Side-chain swaps in a minibinder against a bacterial DUF2203 family protein

Target sequence: MPRRHFTPKQANRTLPLVRRIAADILAAGDELRSLGETPPAESVQALRQRIRDLMDELESIGCSWRDWDFETGLVDFPARIDGRPVLLCWRSDEETITWYHTPEGGYAARRPIPADLL

Starting binder sequence: NNKSAKEVLIIIIIIVLQIIQQLAERLKNSSSGGDREERERLEHEMPEALRHLEALLRALERLEERDQ

Predicted complex (target, then binder):
Amino acid sequence: MPRRHFTPKQANRTLPLVRRIAADILAAGDELRSLGETPPAESVQALRQRIRDLMDELESIGCSWRDWDFETGLVDFPARIDGRPVLLCWRSDEETITWYHTPEGGYAARRPIPADLL
Amino acid sequence: NNKSAKEVLIIIIIIVLQIIQQLAERLKNSSSGGDREERERLEHEMPEALRHLEALLRALERLEERDQ
Repeated sequence: MPRRHFTPKQANRTLPLVRRIAADILAAGDELRSLGETPPAESVQALRQRIRDLMDELESIGCSWRDWDFETGLVDFPARIDGRPVLLCWRSDEETITWYHTPEGGYAARRPIPADLL
Repeated sequence: NNKSAKEVLIIIIIIVLQIIQQLAERLKNSSSGGDREERERLEHEMPEALRHLEALLRALERLEERDQ
């Protein structure tokens, strides 16, 4: 099944929903890090399931969670710029989506989205 | 403490393994589909997920060494 592509404007219109899901994932990450020495197995399983469900929710919207430490929140949105497939890149401490990168270059090579596309 | 950090790390490793499982199934399904762009994206995502897993396993190994 083909994956949804976003324009930068569409991704930014979707961002309020994505931000809420990301906040829930990060809260679950905080809860994970505050587990005691011998947490109940049921509590651990529930927390894992919650994180999986939230990540699946992002996928159903068409974007992907990319922070597997669950500390910062990094979400990629499939897009095209100048006819080339790219990923719009949002970090949860950023007010809007203004960066992109190629799949090959990753987060470290992200570049500003041209202003006329925002 | 090391014991809590190790437990958290193991939980994260399990989650990443589940992500890798899902990517592998999507790659298998995309080979019979026709979505070349989806397949190419997944072919880039799988090595990234595997590198994250390797980093997590090395972190766990360091914690295990401190327990000895």

All structures here, and all verdicts on whether a swap helps, hurts or preserves binding, are computed rather than measured.

1. Q: How does the binder swap p.Leu56Lys compare with the starting design? A: It ranks far higher and becomes the running best. Leu56, on the binder's second helix, only grazes target Asp69. Lysine forms a salt bridge with that aspartate and lies against target Trp68, while binder Glu7 gains a hydrogen bond to the backbone of target Thr38. Lysine's slender chain and charged tip probably suit an aromatic ring beside an acid.

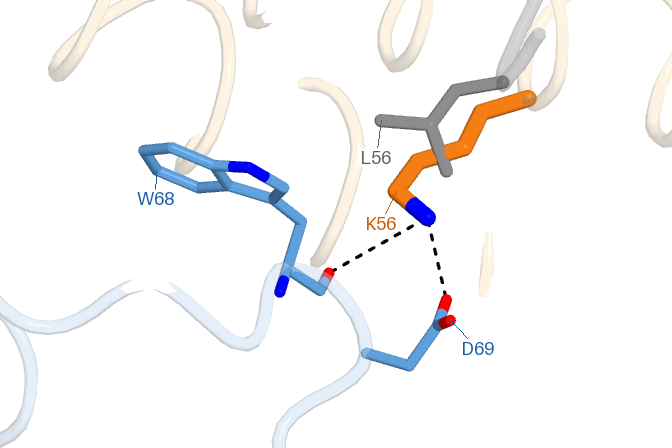
The p.Leu56Lys swap, with the old side chain in gray, the new one in orange, and target Trp68 and Asp69 in blue. Here and below, any dashes link polar atoms that lie close in one sampled model; a bond that most other predictions lack is treated as absent in the text.

2. Q: What comes of p.Ile12Val + p.Arg26Lys? A: The mutant ranks lower than the running best and is dropped. On the first helix, Val12 settles against target Phe70 but gives up light contacts with target Leu32, Trp68 and Asp69. Lys26 escapes the like charge of target Arg3 but loses the salt bridge to target Glu59. Either swap could be responsible.

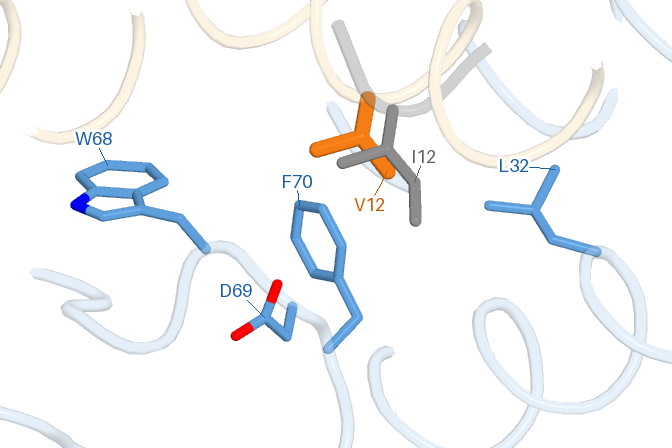
The p.Ile12Val swap with target Leu32, Trp68, Asp69 and Phe70.

3. Q: How does p.Val8Trp fare? A: It ranks lower. Both side chains rest against target Leu32 and Arg33, so the large ring finds no new partner. Elsewhere, binder Glu38 loses a salt bridge to target Arg3, and binder Lys56 comes off target Trp68. The added bulk may disturb how the binder sits.

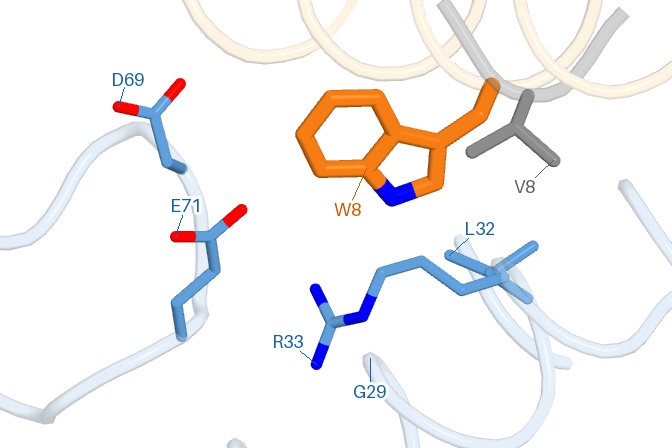
The p.Val8Trp swap with target Gly29, Leu32 and Arg33.

4. Q: What about p.Ile12Val + p.Ile15Leu + p.Glu37Asn? A: This mutant ranks far lower. Val12 again touches only target Phe70, and Leu15 keeps isoleucine's partners. Asn37 still meets target His5, but the hydrogen bond to it and the salt bridge to target Arg80 are gone. Binder Ser4 and Val8 also lose contacts. Removing the negative charge may contribute, though no swap is isolated.

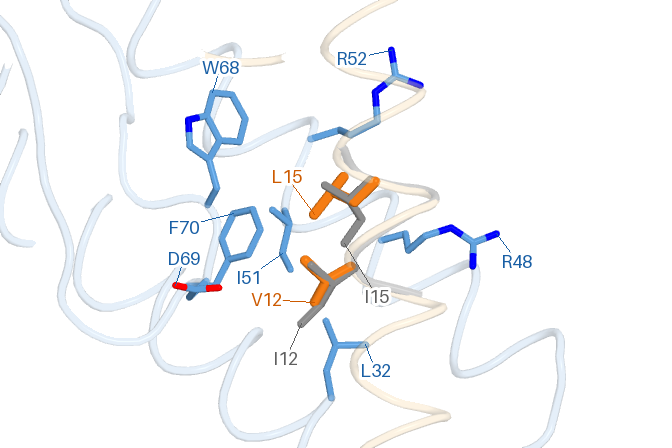
The p.Ile12Val + p.Ile15Leu swaps with target Leu32, Arg48, Ile51 and Phe70.

5. Q: Where does p.Gln22Asn + p.Lys56Trp land? A: It ranks far lower, and the binder cannot be placed reliably on the target. In the running best, Gln22 hydrogen-bonds to target Asp56 and binder Lys56 pairs with target Asp69. A shorter amide and an uncharged ring might break these links, but there are no dependable new contacts to confirm it.

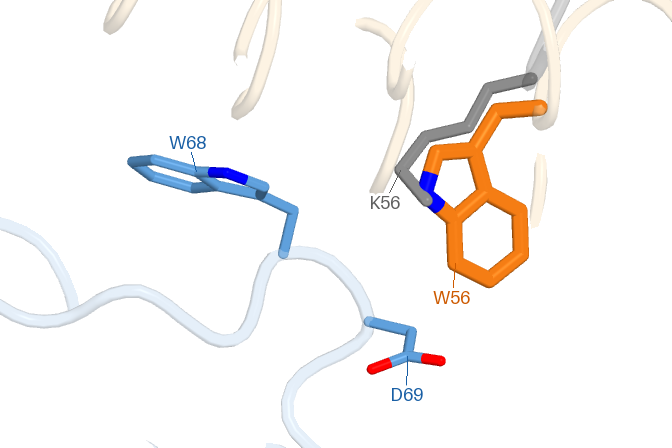
The p.Lys56Trp swap with target Trp68 and Asp69.

6. Q: What does p.Ser4Leu + p.Ile14Arg + p.Gln22Asp do? A: The combination ranks lower. Leu4 touches target Gly36 but loses serine's hydrogen bond to the backbone of target Leu35. Arg14 brings a positive charge near target Arg48, where isoleucine offers nonpolar contact. Asp22 loses the hydrogen bond to target Asp56, and binder Glu7 its bond to target Thr38. Repulsion and lost bonds plausibly share the blame.

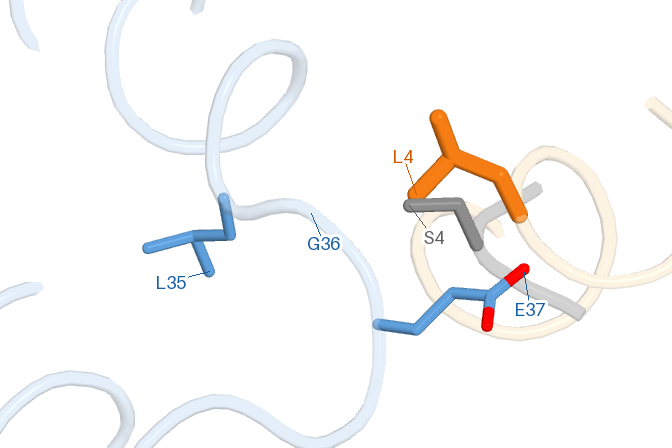
The p.Ser4Leu swap with target Leu35, Gly36 and Glu37.

7. Q: How does p.Glu45His compare? A: It ranks far lower. Histidine, on the second helix, touches and hydrogen-bonds to target Arg66, but glutamate's salt bridge is lost. Binder Ser4 and Glu7 also lose their hydrogen bonds to the target backbone. A mostly neutral ring seems a poor substitute for an acid here.

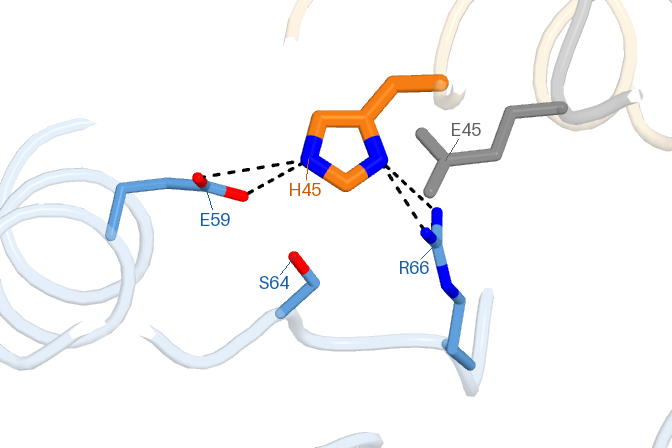
The p.Glu45His swap with target Glu59, Ser64 and Arg66.

8. Q: What follows from p.Ile19Val + p.His52Asn? A: The pair ranks higher, and both swaps join the running best. Both smaller side chains stay against target Trp68, although Val19 leaves target Met55 and Asn52 lacks histidine's hydrogen bond to the tryptophan. Binder Ile12 gains firmer contact with target Phe70. Less bulk may let the helices settle better, but neither swap can take sole credit.

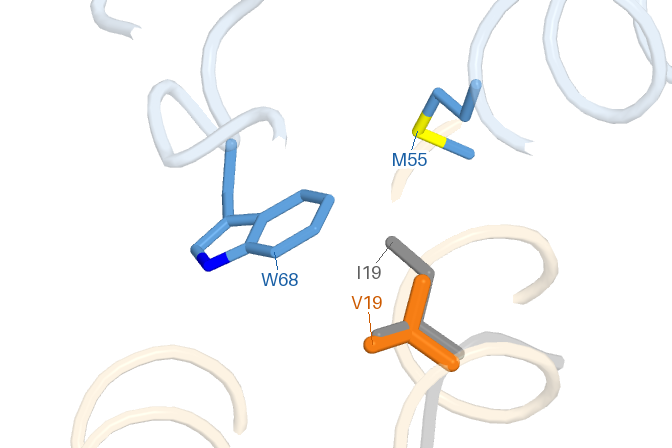
The p.Ile19Val swap with target Met55 and Trp68.

9. Q: How does p.Ile15Leu + p.Asp35Ser do? A: It ranks lower. Leu15 retains target Arg48, Ile51 and Phe70 and adds target Arg52. In the binder's loop, Ser35 has no lasting contact, whereas aspartate hydrogen-bonds to the backbone of target Arg3. The cost could come from that lost anchor or from leucine's different branching.

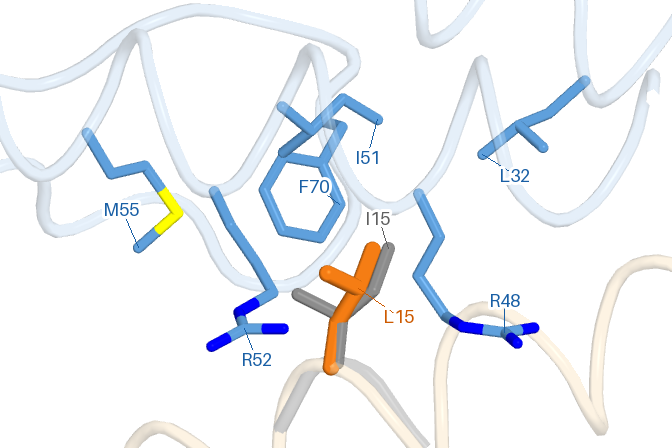
The p.Ile15Leu swap with target Arg48, Ile51, Arg52 and Phe70.

10. Q: What happens with p.Arg26Lys + p.Arg41Val + p.Asn52Phe? A: The mutant ranks lower. Lys26 again forfeits the salt bridge to target Glu59, and Val41 only brushes target Arg3. Phe52 spreads over target Trp68 and Asp69, while binder Lys56 loses its packing and backbone hydrogen bond with that tryptophan. The phenyl ring may be crowding the lysine.

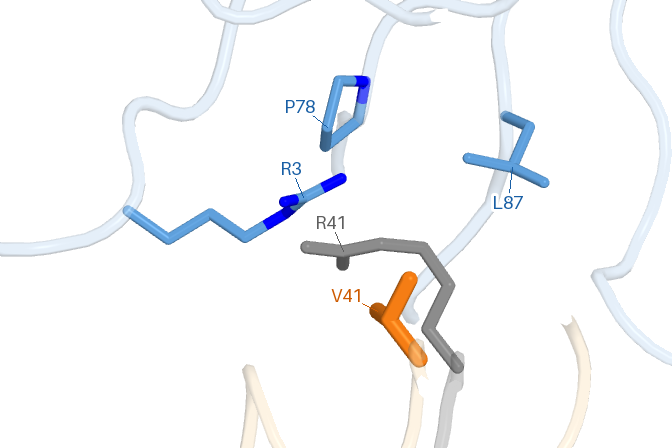
The p.Arg41Val swap with target Arg3, Pro78 and Leu87.

11. Q: And p.Gln18Gly + p.Gln22Tyr + p.Arg41Glu? A: It ranks about level, so the running best stands. Glu41 replaces a like-charge encounter with salt bridges to target Arg3 and Arg66. Tyr22 lies along target Arg52 and Met55 and hydrogen-bonds to target Asp56, while Gly18 gives up contact with target Arg52. The binder shifts, making new contacts but separating its Ile12 from target Phe70 and its Ile15 from target Ile51. Gains and losses appear to cancel.

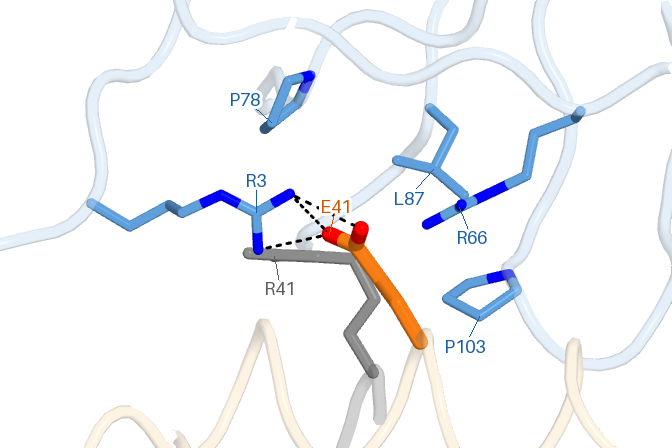
The p.Arg41Glu swap with target Arg3, Arg66 and Leu87.

12. Q: What is the effect of p.Ser4Glu? A: The ranking is essentially unchanged, and this mutant is not kept. Glutamate makes fuller contact with target Gly36 and Glu37, and binder Ile12 gains contact with target Leu32. Placing one acid beside another may offset the closer fit.

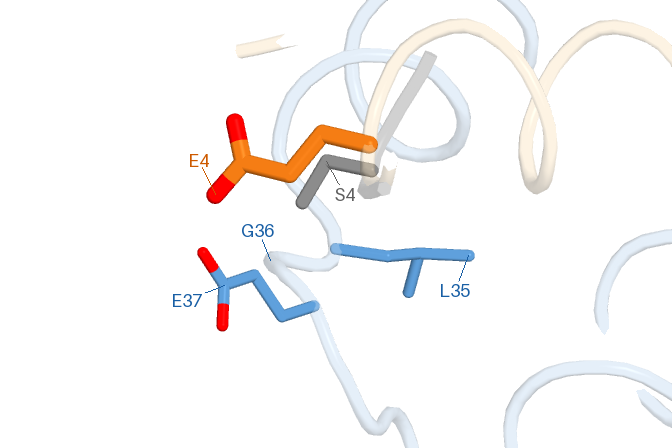
The p.Ser4Glu swap with target Leu35, Gly36 and Glu37.

13. Q: How does p.Lys56Arg fare? A: It ranks far lower, with no trustworthy bound arrangement. Lysine lies against target Trp68, hydrogen-bonds to its backbone and pairs with target Asp69. Arginine preserves the charge, so the site probably depends on lysine's length and compact tip as well.

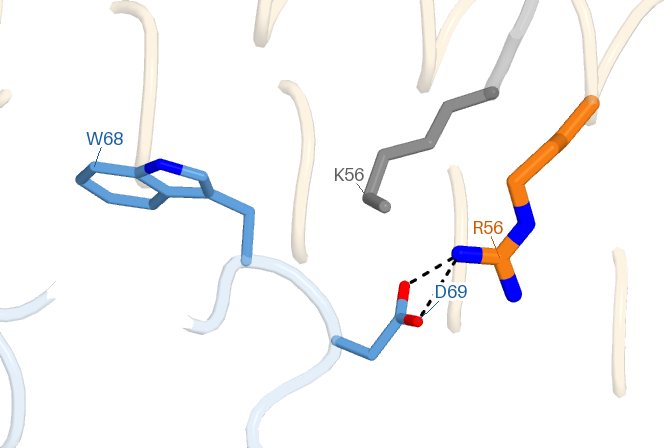
The p.Lys56Arg swap with target Trp68 and Asp69.

14. Q: What comes of p.Arg41Gly? A: This mutant ranks far lower, and its position on the target is uncertain. Binder Arg41 sits against the like-charged target Arg3, a contact that hardly explains so large a loss. Glycine may instead loosen the second helix or leave a gap.

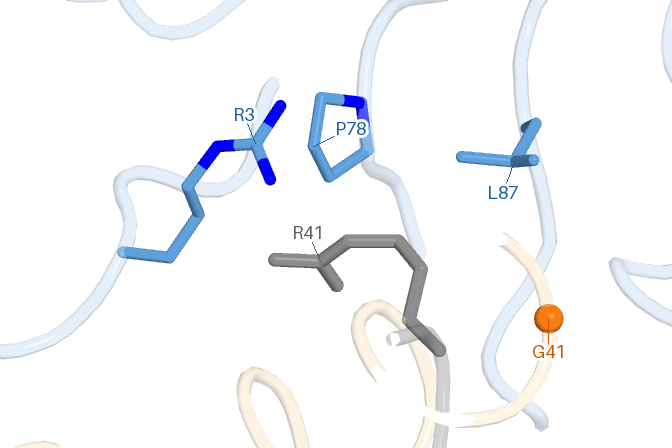
The p.Arg41Gly swap with target Arg3, Pro78 and Leu87.

15. Q: Where does p.Ile11Ser land? A: It ranks about even with the running best and is not adopted. Serine loses target Val44 but still touches target Leu32 and Arg48, adding a hydrogen bond to the arginine. That bond may make up for the smaller nonpolar surface.

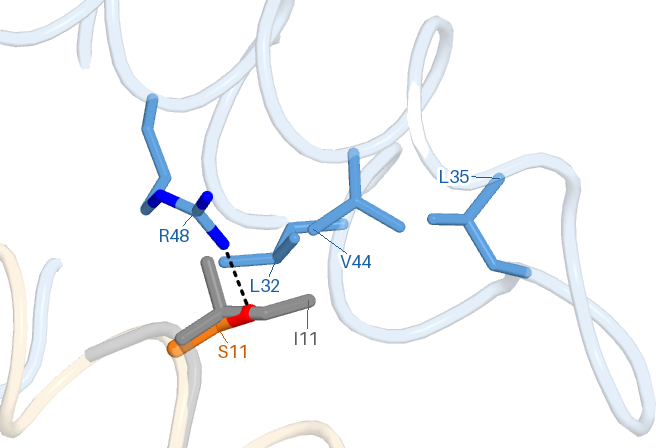
The p.Ile11Ser swap with target Leu32, Val44 and Arg48.

16. Q: What does p.Val16Leu do? A: It ranks higher and is carried into the running best. Valine, on the first helix, scarcely reaches target Trp68, whereas leucine rests against it. The longer nonpolar side chain probably buries more of the ring.

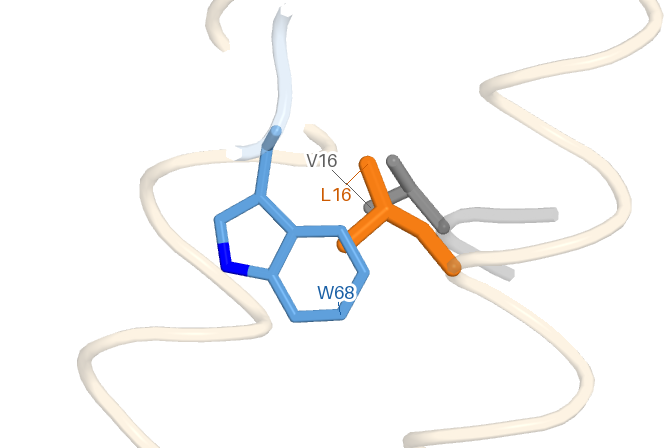
The p.Val16Leu swap with target Trp68.

17. Q: How does p.Lys3Ala + p.Ile11Leu + p.Gln18Met compare? A: The trio ranks lower. Ala3 still touches target Glu37, Leu11 keeps target Leu32, Val44 and Arg48, and Met18 reaches target Arg48 as well as Arg52. These contacts do not explain the drop.

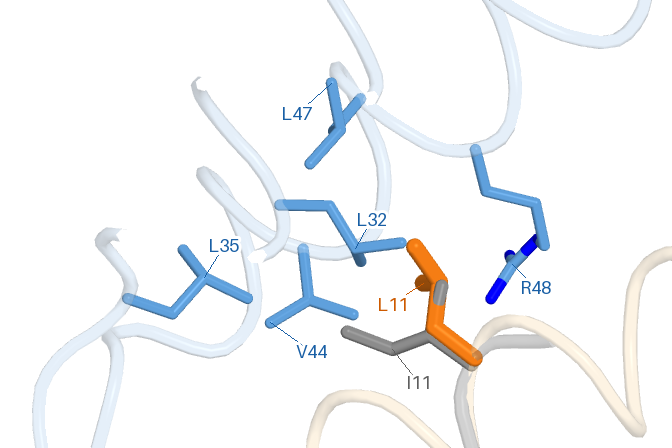
The p.Ile11Leu swap with target Leu32, Val44 and Arg48.

18. Q: What about p.Ser4Glu + p.His44Tyr + p.Glu48Asp? A: The mutant ranks higher and becomes the running best. Tyr44 keeps target Pro103, exchanges target Glu104 for Leu87 and hydrogen-bonds to target Asp76. Asp48 preserves the salt bridge to target Arg66, and Glu4 again meets target Gly36 and Glu37. Binder Glu40 takes over target Arg80 from binder Glu37, which also loses its bond to target His5. Binder Arg41 now pairs with target Glu59, though binder Glu45 nears that same acid. Since p.Ser4Glu alone is neutral in an earlier background, the gain more likely comes from the other swaps, perhaps through tyrosine's ring and hydroxyl.

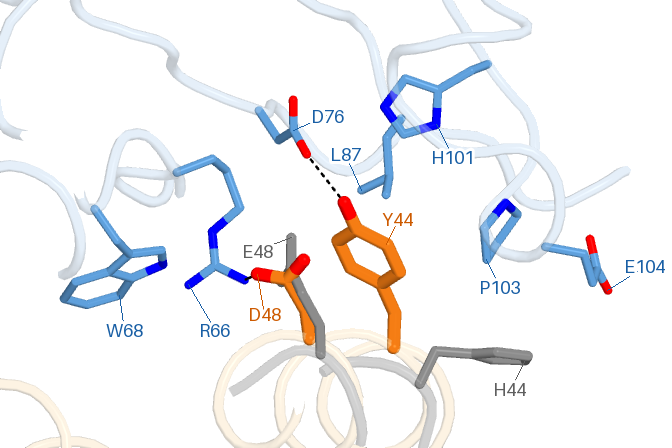
The p.His44Tyr + p.Glu48Asp swaps with target Arg66, Asp76, Leu87 and Pro103.

19. Q: What happens with p.Lys6Ile? A: It ranks about the same and is left out. Neither side chain has a lasting contact with the target, which probably explains why exchanging charge for a nonpolar group matters so little.

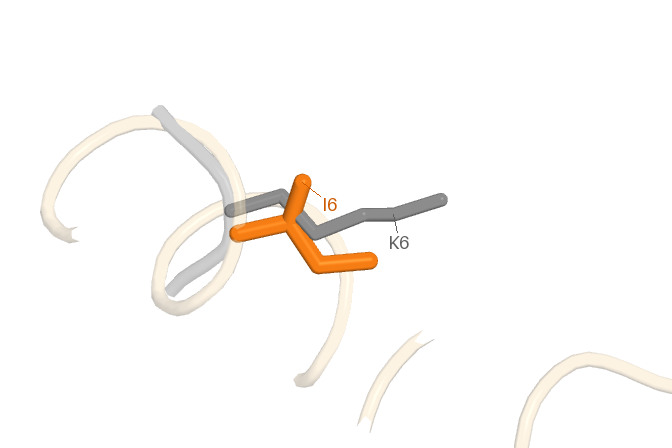
The p.Lys6Ile swap, with no target residue near enough to draw.

The overall best is mutant 18, which ranks far higher than the start and has a confidently predicted interface. It carries p.Ser4Glu + p.Val16Leu + p.Ile19Val + p.His44Tyr + p.Glu48Asp + p.His52Asn + p.Leu56Lys.

Final binder sequence: NNKEAKEVLIIIIIILLQVIQQLAERLKNSSSGGDREERERLEYEMPDALRNLEAKLRALERLEERDQ

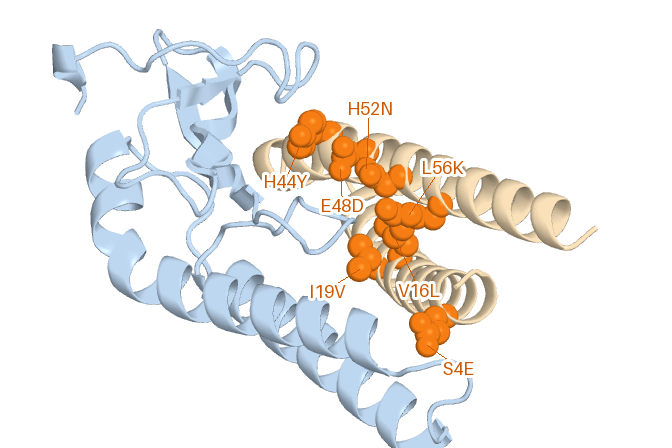
The final complex, with the target in pale blue, the binder in pale orange, and side chains that differ from the start as orange spheres.

The predictions favor a binder that surrounds target Trp68 with side chains of well-matched size. Single swaps support lysine at binder position 56, where it also pairs with target Asp69, and leucine at 16. Binder Val19 and Asn52 complete this patch and are supported as a pair. Along the first helix, the branched nonpolar Val8, Ile11, Ile12, Ile14 and Ile15 cover target Leu32, Val44, Arg48, Ile51 and Phe70, although binder position 11 tolerates serine.

Beyond this core, the predictions favor complementary polar groups: binder Arg26 and Arg41 facing target Glu59, and acids at binder positions 35, 40 and 48 facing target Arg4, Arg80 and Arg66, respectively. Binder Glu45, which ends up hydrogen-bonded to target Ser64, is worth keeping, and binder Tyr44 appears to suit the mixed surface of target Asp76, Leu87 and Pro103.

In the binder, the predictions argue most clearly against arginine at 56, glycine at 41, histidine at 45 and tryptophan at 8. Valine at 12, leucine at 15 and lysine at 26 recur in lower-ranking mutants, but always alongside other swaps, so the case against each is less certain.